Minibinder design against a ferredoxin from Methanobacteriales

Target sequence: MKVVVDKDKCTGCGKCREMCPKGFKIWNIGPDKKAEASNLRFCHVCTICAGVCPTKAIQVIRDREEDEKEGTNEKNL

Starting binder: MSKKDLKKIGKTFGKVVLENADLEDEEKKTVKKIAKFQQDNPDGFQTQLQQYTGKDPDKFTKKDVADMYKANIKFVADDAPNVDDVVDEIIDEL

Here is the predicted structure of the unmutated complex.
């Protein structure tokens, strides 16, 4: 699981950290004054952070997409 | 679900949890903040639920809302009793 912040959209308002139940364990404000989710082992994937962001800068990405080699690749080679 | 539906859900969540769940004062503060966000910001609540479910808003179900709230309450309160019963009551009032 990944939590990605679009630094171009993020204003550094801090709502994501404030509203997250474990925000002070998960979220940091970096030297650029932008939010960063650096400690995701405490995250329970409630997605509140993505909802409270006023600029929608936050995306919660669950599992990575895997290559799907479905049966439609029947070439009879 | 419409944004009107989501606003009602947020209001019902706050009411039912505060009336029925056995929460510490700090946990009540967190629940009140979540409920206020959802009532006041149906667009944001829609985004929260969309990110939780991976579904388009017209495909949200009551089960999706229940699953999200169970996760939210467990995140707020480590061993909150009767989480399933509280969440079921929220959904029944919709």
């Amino acid at each position: 699981m990944k939590v990605v912040v679009d630094k171009d959209k993020c204003t550094g308002c801090g709502k994501c950290r404030e509203m997250c139940p474990k925000g002070f364990k998960i979220w940091n404000i970096g030297p650029d004054k932008k939010a960063e989710a650096s400690n995701l082992r405490f995250c329970h994937v409630c997605t509140i952070c993505a909802g409270v962001c006023p600029t929608k800068a936050i995306q919660v990405i669950r599992d990575r997409e895997e290559d799907e080699k479905e049966g439609t690749n029947e070439k009879n080679l | 679900m419409s944004k009107k539906d989501l606003k009602k859900i947020g209001k019902t969540f706050g009411k039912v949890v505060l009336e029925n769940a056995d929460l510490e004062d700090e946990e009540k503060k967190t629940v009140k903040k979540i409920a206020k966000f959802q009532q006041d910001n149906p667009d944001g609540f829609q985004t929260q639920l969309q990110q939780y479910t991976g579904k388009d808003p017209d495909k949200f179900t009551k089960k999706d809302v229940a699953d999200m709230y169970k996760a939210n309450i467990k995140f707020v309160a480590d061993d909150a009793p009767n989480v399933d019963d509280v969440v079921d009551e929220i959904i029944d009032e919709l």

Plausible as they may be, the structures and binding effects described here are computed predictions, not measurements.

The first candidate changes binder Gly44 to Glu, Gln48 to Glu and Phe75 to Leu. Predicted binding seems far weaker than for the starting design, which remains the baseline. Originally, Gln48 hydrogen-bonds to the backbone of target Cys46, and Phe75 rests against target residues 20 to 22, Cys43, His44 and Cys46. The candidate cannot be placed reliably on the target, so contacts cannot show which replacement is responsible.

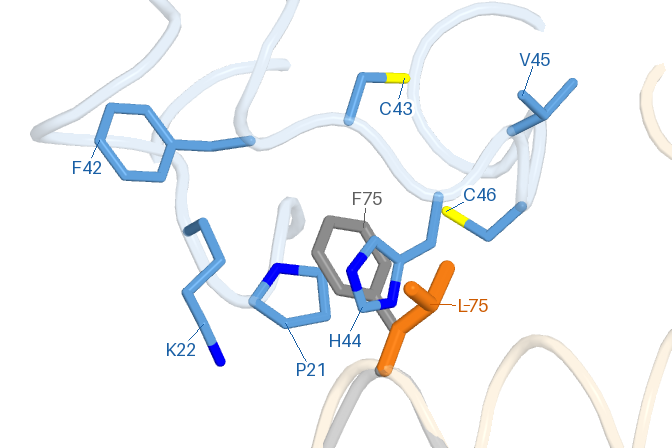
Phe75 to Leu, overlaid on the earlier pose near target Pro21, His44 and Cys46, with the old side chain gray, the new one orange and the target blue. Only one of the repeated predictions is pictured each time, with dashes for its possible hydrogen bonds; only those that persist from model to model count as bonds in the text.

With Gln51 to Arg and Asn72 to Phe, candidate and baseline are predicted to bind about equally, and the baseline stays. Arg51 still lies against target Thr47 and Ala50, but its hydrogen bond goes to the backbone of target Ile58 instead of Val60. Phe72 settles against target Pro21 and Cys46, where Asn made little contact. The added surface brings no net gain.

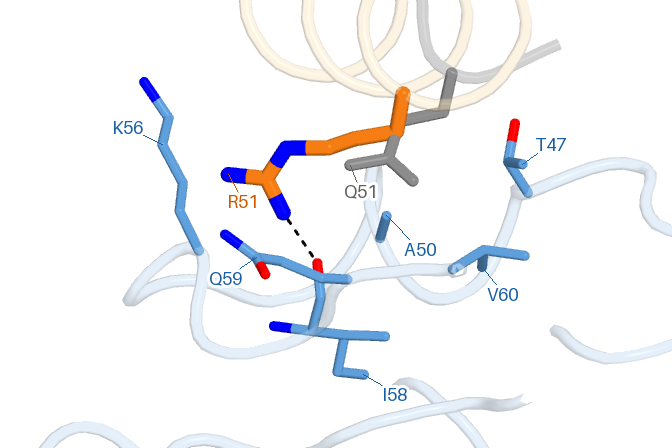
Gln51 to Arg beside target Thr47, Ala50, Ile58 and Val60.

Tyr69 to Phe, Phe75 to Ser and Glu89 to Lys give what is probably a better binder in the model, and it becomes the baseline. Of the three positions, only 75 holds the target. Ser covers less than Phe but retains target Pro21, His44 and Cys46 and the backbone hydrogen bond to Lys22. Binder Asp78 gains a hydrogen bond to target His44. A smaller residue may let this region seat better, though the distant replacements could also contribute.

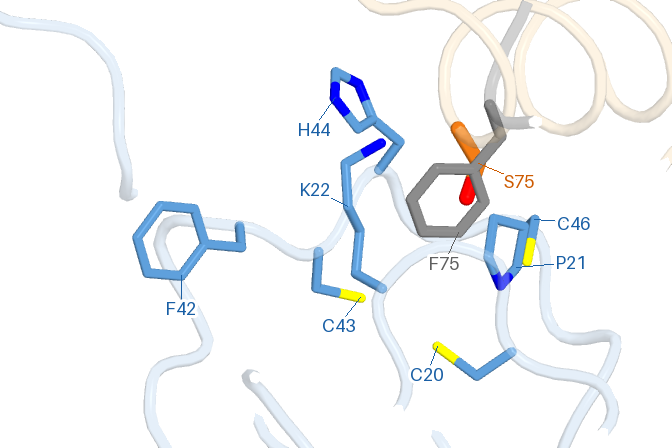
Phe75 to Ser among target Pro21, Lys22, His44 and Cys46.

Changing Thr12 to Ile and Lys33 to Arg in the binder strengthens predicted binding, and both are carried forward. Position 12 makes no lasting contact. Arg33 stays against target Met19 but lacks the lysine's hydrogen bond to the backbone of target Glu18, while binder Ile91 picks up target Leu77. These contacts do not clearly explain the gain.

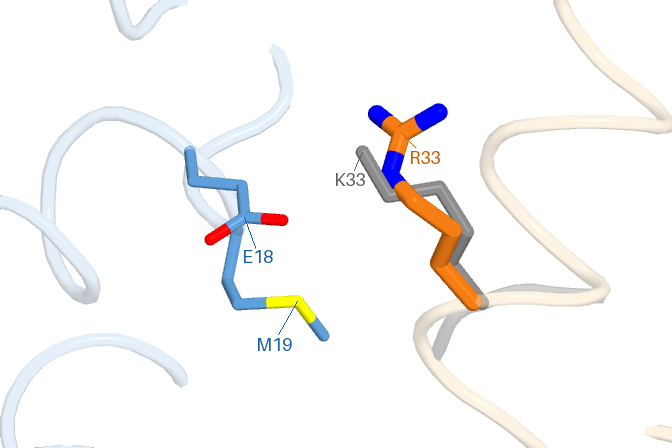
Lys33 to Arg beside target Glu18 and Met19.

Calculations indicate that Glu27 to Asp with Ser75 to Gln is about neutral toward complex formation, so neither is adopted. Position 27 is off the interface. Gln75 keeps the serine's contacts and adds hydrogen bonds to the backbone of target Phe42 and His44, while binder Ile91 loses target Leu77. The site appears to accept a longer polar side chain without rewarding it.

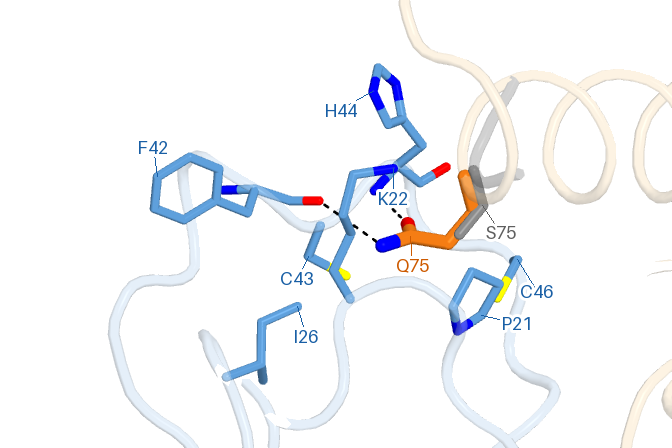
Ser75 to Gln near target Lys22, Phe42 and His44.

For Ile34 to Asn with Asn72 to Asp, computed binding seems weaker than for the baseline. Asn34 still meets target Ile48, but presents a polar group to a hydrophobic side chain. In the baseline, Asn72 also touches that isoleucine and hydrogen-bonds to the backbone of target Cys46. Asp does neither, plausibly in part because a carboxylate cannot donate to a backbone carbonyl.

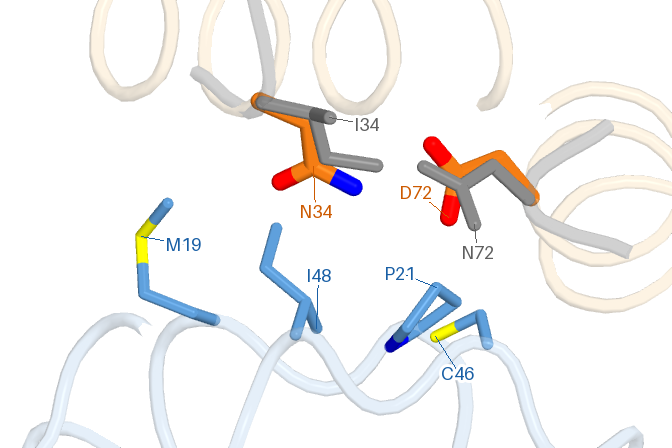
Ile34 to Asn and Asn72 to Asp around target Cys46 and Ile48.

Set against the baseline, a candidate with Tyr52 to Lys and Asp84 to Thr is expected to bind more weakly. Position 84 stays clear of the target. Lys52 gains a hydrogen bond to the backbone of target Val45 and keeps its backbone bond to Arg62, but loses the ring's packing against that arginine. Binder Gln51 and Asn72 each lose a hydrogen bond too. An aromatic face may suit target Arg62 better than another positive charge.

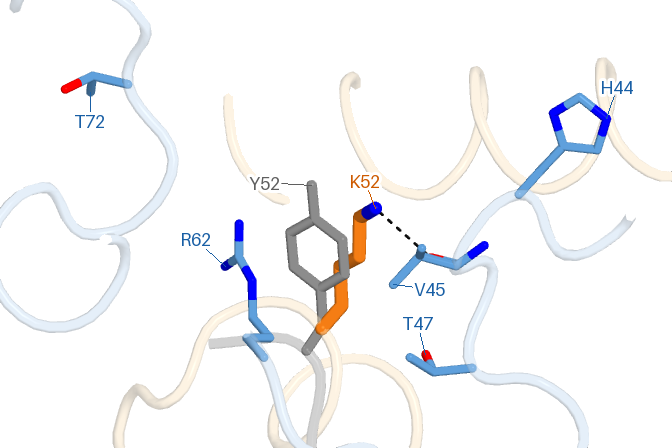
Tyr52 to Lys near target Val45, Thr47 and Arg62.

Ala71 to Trp with Asn72 to Ile probably makes a worse binder, according to the model. Trp71 leans on target His44, which Ala only grazed, but binder Lys74 and Asp78 lose their hold on that histidine. Ile72 touches target Cys46 and Ile48 without the asparagine's hydrogen bond. Bulk seems to displace useful polar contacts here.

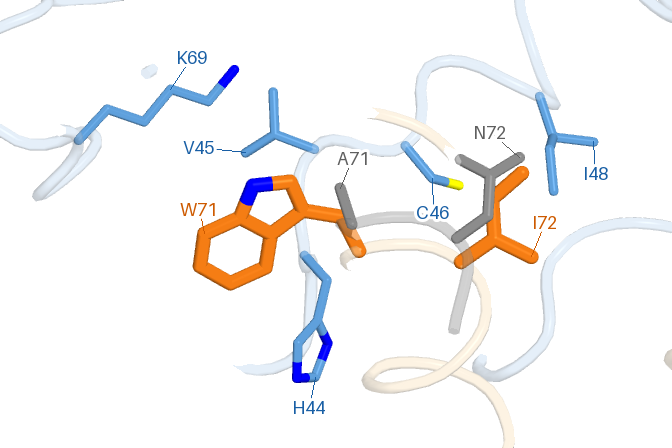
Asn72 to Ile and Ala71 to Trp beside target His44, Cys46 and Ile48.

Replacing Ile34 with Met and Gly44 with Pro weakens predicted binding. Met34 reaches target Pro21 as well as Ile48, yet binder Asn72 loses both its hydrogen bond and its packing. Pro44, like Gly, scarcely meets target Gly51. The longer methionine may crowd Asn72, or proline may strain the binder's third helix.

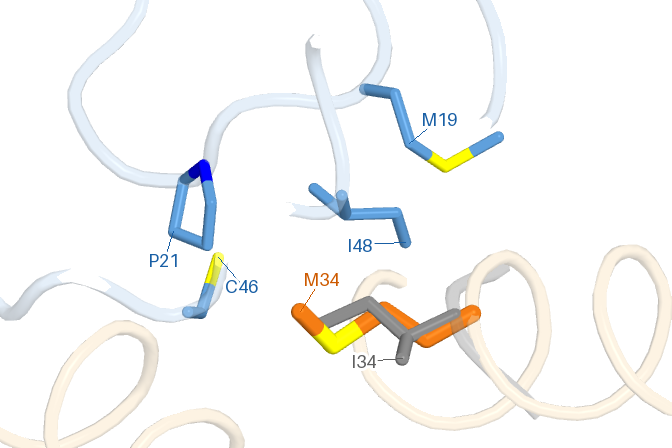
Ile34 to Met near target Pro21 and Ile48.

Calculations indicate that Met68 to Arg with Asn72 to His strongly disfavors complex formation. Arg68 forms a hydrogen bond to the backbone of target Cys46, which Met only brushed. His72 retains target Ile48, but neither it nor binder Gln48 now bonds to Cys46. The arginine may be displacing two better-placed partners, though its effect cannot be separated from the histidine's.

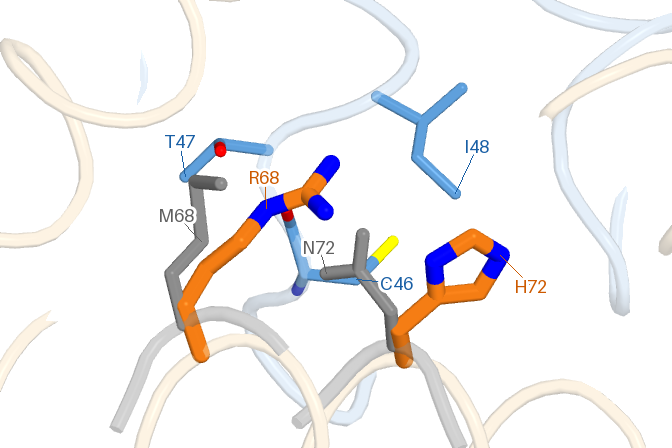
Asn72 to His and Met68 to Arg around target Cys46, Thr47 and Ile48.

With Met1 to Pro and Asn41 to Asp, predicted binding seems stronger than for the baseline, and this candidate takes its place. Neither original residue held the target. Asp41 only skims target Gly51, but Pro1 packs against Leu77, the target's last residue. Binder Phe60 takes over from Ile91 at that leucine, adding a backbone hydrogen bond, and binder Thr61 meets target Glu74. A better anchored target tail is a plausible source of the gain.

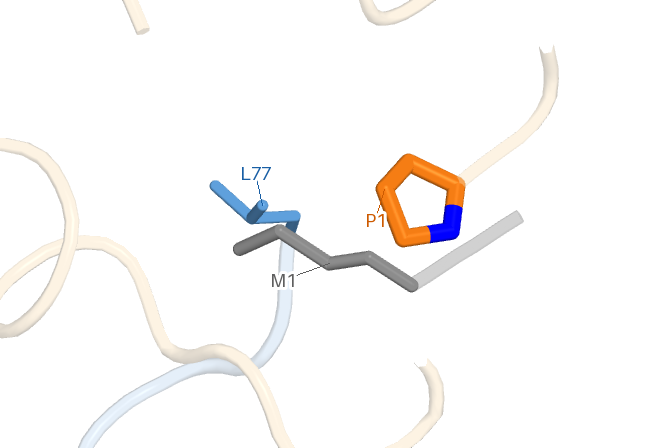
Met1 to Pro beside target Leu77.

Compared with this baseline, Phe60 to Gly with Asp78 to Ala is predicted to bind more weakly. Gly60 loses both packing and hydrogen bonding to target Leu77, and binder Thr61 and Lys62 also release the tail. Ala78 gives up the salt bridge to target Lys22 and the hydrogen bond to His44. Two separate anchors go at once, and either could account for the decline.

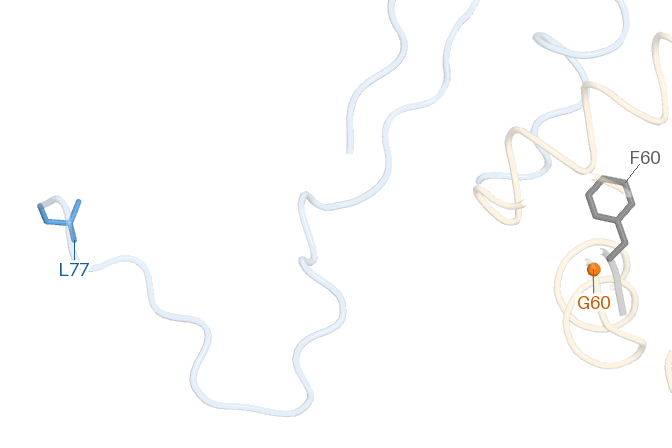
Phe60 to Gly beside target Leu77.

Ser75 to Tyr with Asp78 to Glu is probably a worse binder by computation. Glu78 preserves the bonds to target Lys22 and His44. Tyr75 spreads onto target Cys20 and Cys43 but lacks the backbone hydrogen bond to Lys22, and binder Lys74 slips off target His44. The ring may be too bulky, although the longer acid could share the cost.

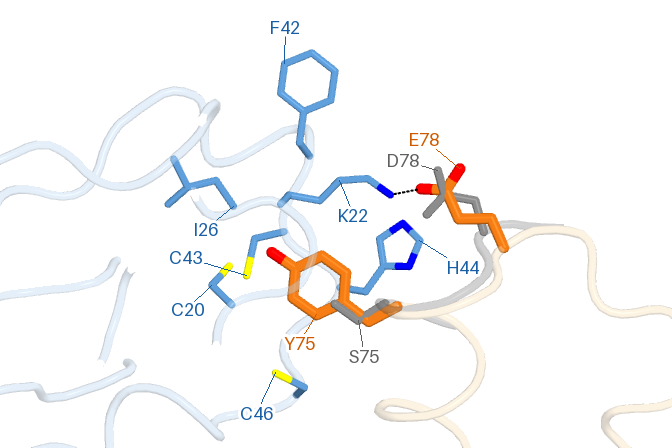
Ser75 to Tyr and Asp78 to Glu near target Cys20, Lys22, Cys43 and His44.

Changing Ile9 to Val, Thr30 to Trp and Tyr52 to Trp leaves predicted binding about as it is, and the baseline stands. Val9 still touches target Leu77. Trp30 extends from target Pro21 across Glu18, Met19 and Cys20. Trp52 keeps the tyrosine's contacts with target Thr47 and Arg62 and adds Val45, consistent with a preference for an aromatic residue there.

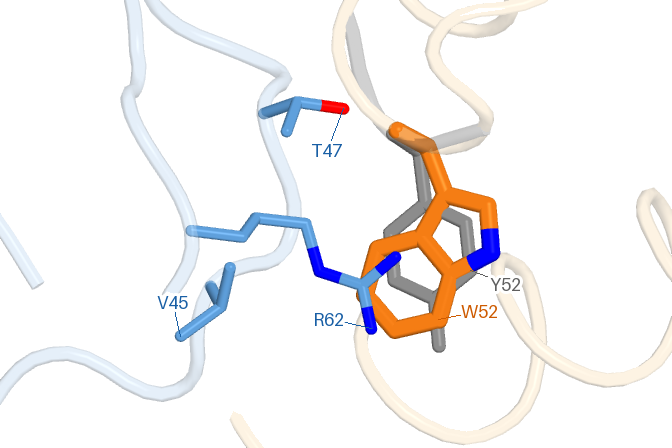
Tyr52 to Trp against target Val45, Thr47 and Arg62.

Calculations indicate that Asp41 to Phe, Thr47 to Phe and Gln48 to Glu together disfavor complex formation. Phe41 finds no stable partner. Binder Phe47 lies against target Ala50 and Lys56 but cannot make the threonine's hydrogen bond to that lysine. Glu48 keeps its packing yet loses the bond to the backbone of target Cys46, probably for want of an amide donor. The hold on the target's tail also loosens.

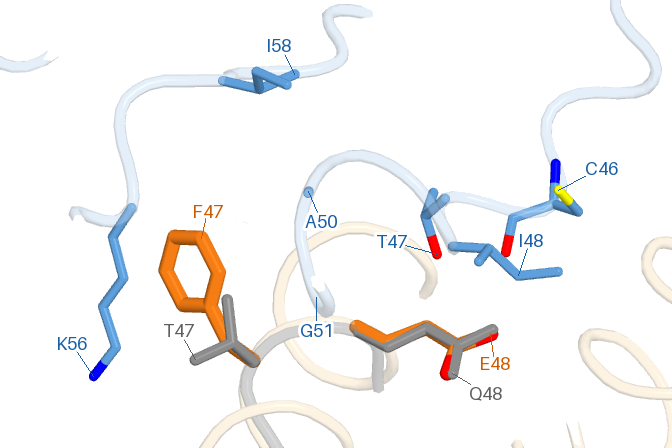
Binder Gln48 to Glu and Thr47 to Phe near target Cys46, Ala50 and Lys56.

For Thr61 to Asp with Lys63 to Ile, modelled binding seems weaker than for the baseline. Both original residues touch target Glu74 and neither replacement does, while binder Phe60 lets go of target Leu77. Adding an acid and removing a base next to a glutamate may push the tail away.

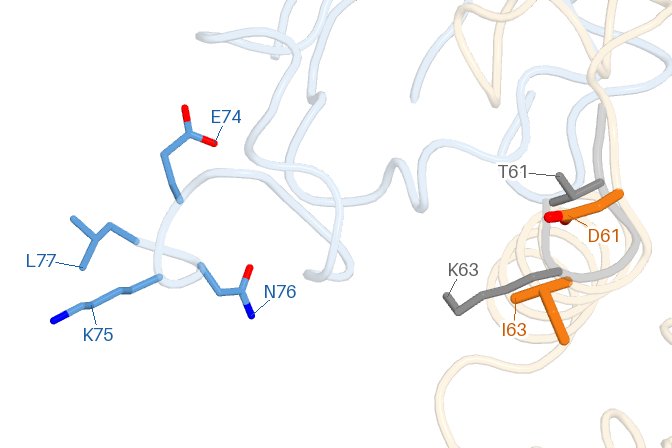
Thr61 to Asp and Lys63 to Ile beside target Glu74 through Leu77.

Relative to the baseline, Ile34 to Trp with Thr61 to Ser is expected to bind more weakly. Trp34 keeps target Ile48, adds Pro21 and hydrogen-bonds to the backbone of Met19, but binder Thr30 loses that proline. Ser61 no longer reaches target Glu74, and binder Phe60 loses its hydrogen bond to target Leu77. Either crowding at position 34 or the loss of threonine's methyl group could be responsible.

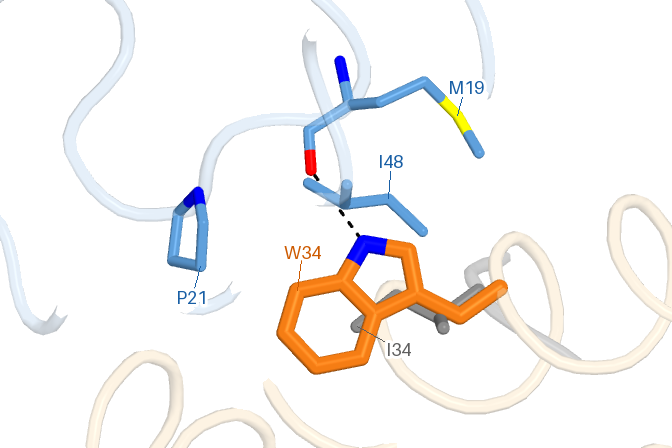
Ile34 to Trp near target Met19, Pro21 and Ile48.

Gln51 to His with Ser75 to Tyr probably gives a worse binder in the model. His51 trades hydrogen bonds to the backbone of target Ile58 and Val60 for one to Gln59. Tyr75 broadens its packing and this time keeps the backbone bond to target Lys22, but binder Phe60, Lys62 and Lys63 lose contacts with the tail. Both tyrosine candidates fall short, which suggests, without isolating it, a cost to a ring at position 75.

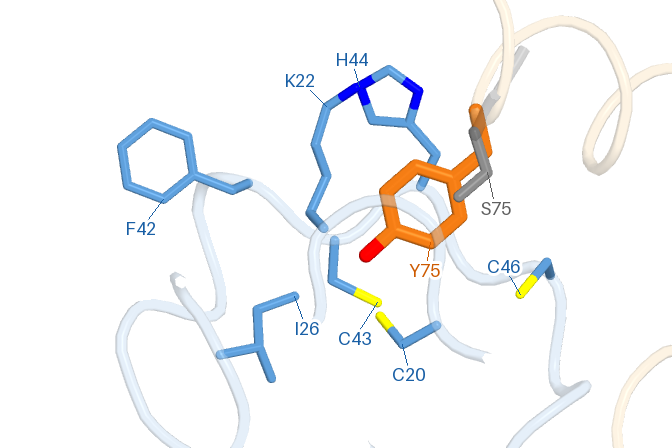
Ser75 to Tyr among target Cys20, Lys22, Cys43, His44 and Cys46.

The best design is the baseline, carrying Met1 to Pro, Thr12 to Ile, Lys33 to Arg, Asn41 to Asp, Tyr69 to Phe, Phe75 to Ser and Glu89 to Lys. It is predicted to bind far better than the starting design, with a confidently modelled interface.

Final binder: PSKKDLKKIGKIFGKVVLENADLEDEEKKTVKRIAKFQQDDPDGFQTQLQQYTGKDPDKFTKKDVADMFKANIKSVADDAPNVDDVVDKIIDEL

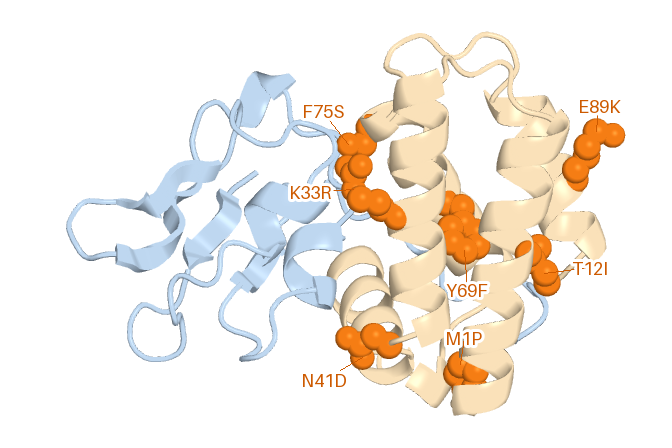
The whole final complex, with the target pale blue, the binder pale orange and side chains that differ from the start as orange spheres.

Because replacements come in groups, the preference at any one position is an inference. The predictions favor amides at binder positions 48 and 72, bonding to the backbone of target Cys46, with Ile34 against target Ile48 and Phe37 against target Gly51 and Val52. They favor binder Thr47 bonding to target Lys56, Gln or Arg at 51 reaching the backbone of the target strand at Ile58 to Val60, and Tyr or Trp at 52 against target Arg62. Around target Pro21, Lys22 and His44, they favor polar, non-aromatic Ser or Gln at 75 and Asp at 78. For the target's tail, they favor Pro1 and Phe60 around Leu77, and Thr61 and Lys63 beside Glu74.

The predictions argue against acids at binder positions 48, 61 and 72, proline at 44, large side chains at 71, Arg68 paired with His72, and tyrosine at 75. Extra contact alone is a poor guide on this target, especially when it costs existing hydrogen bonds or the hold on the tail.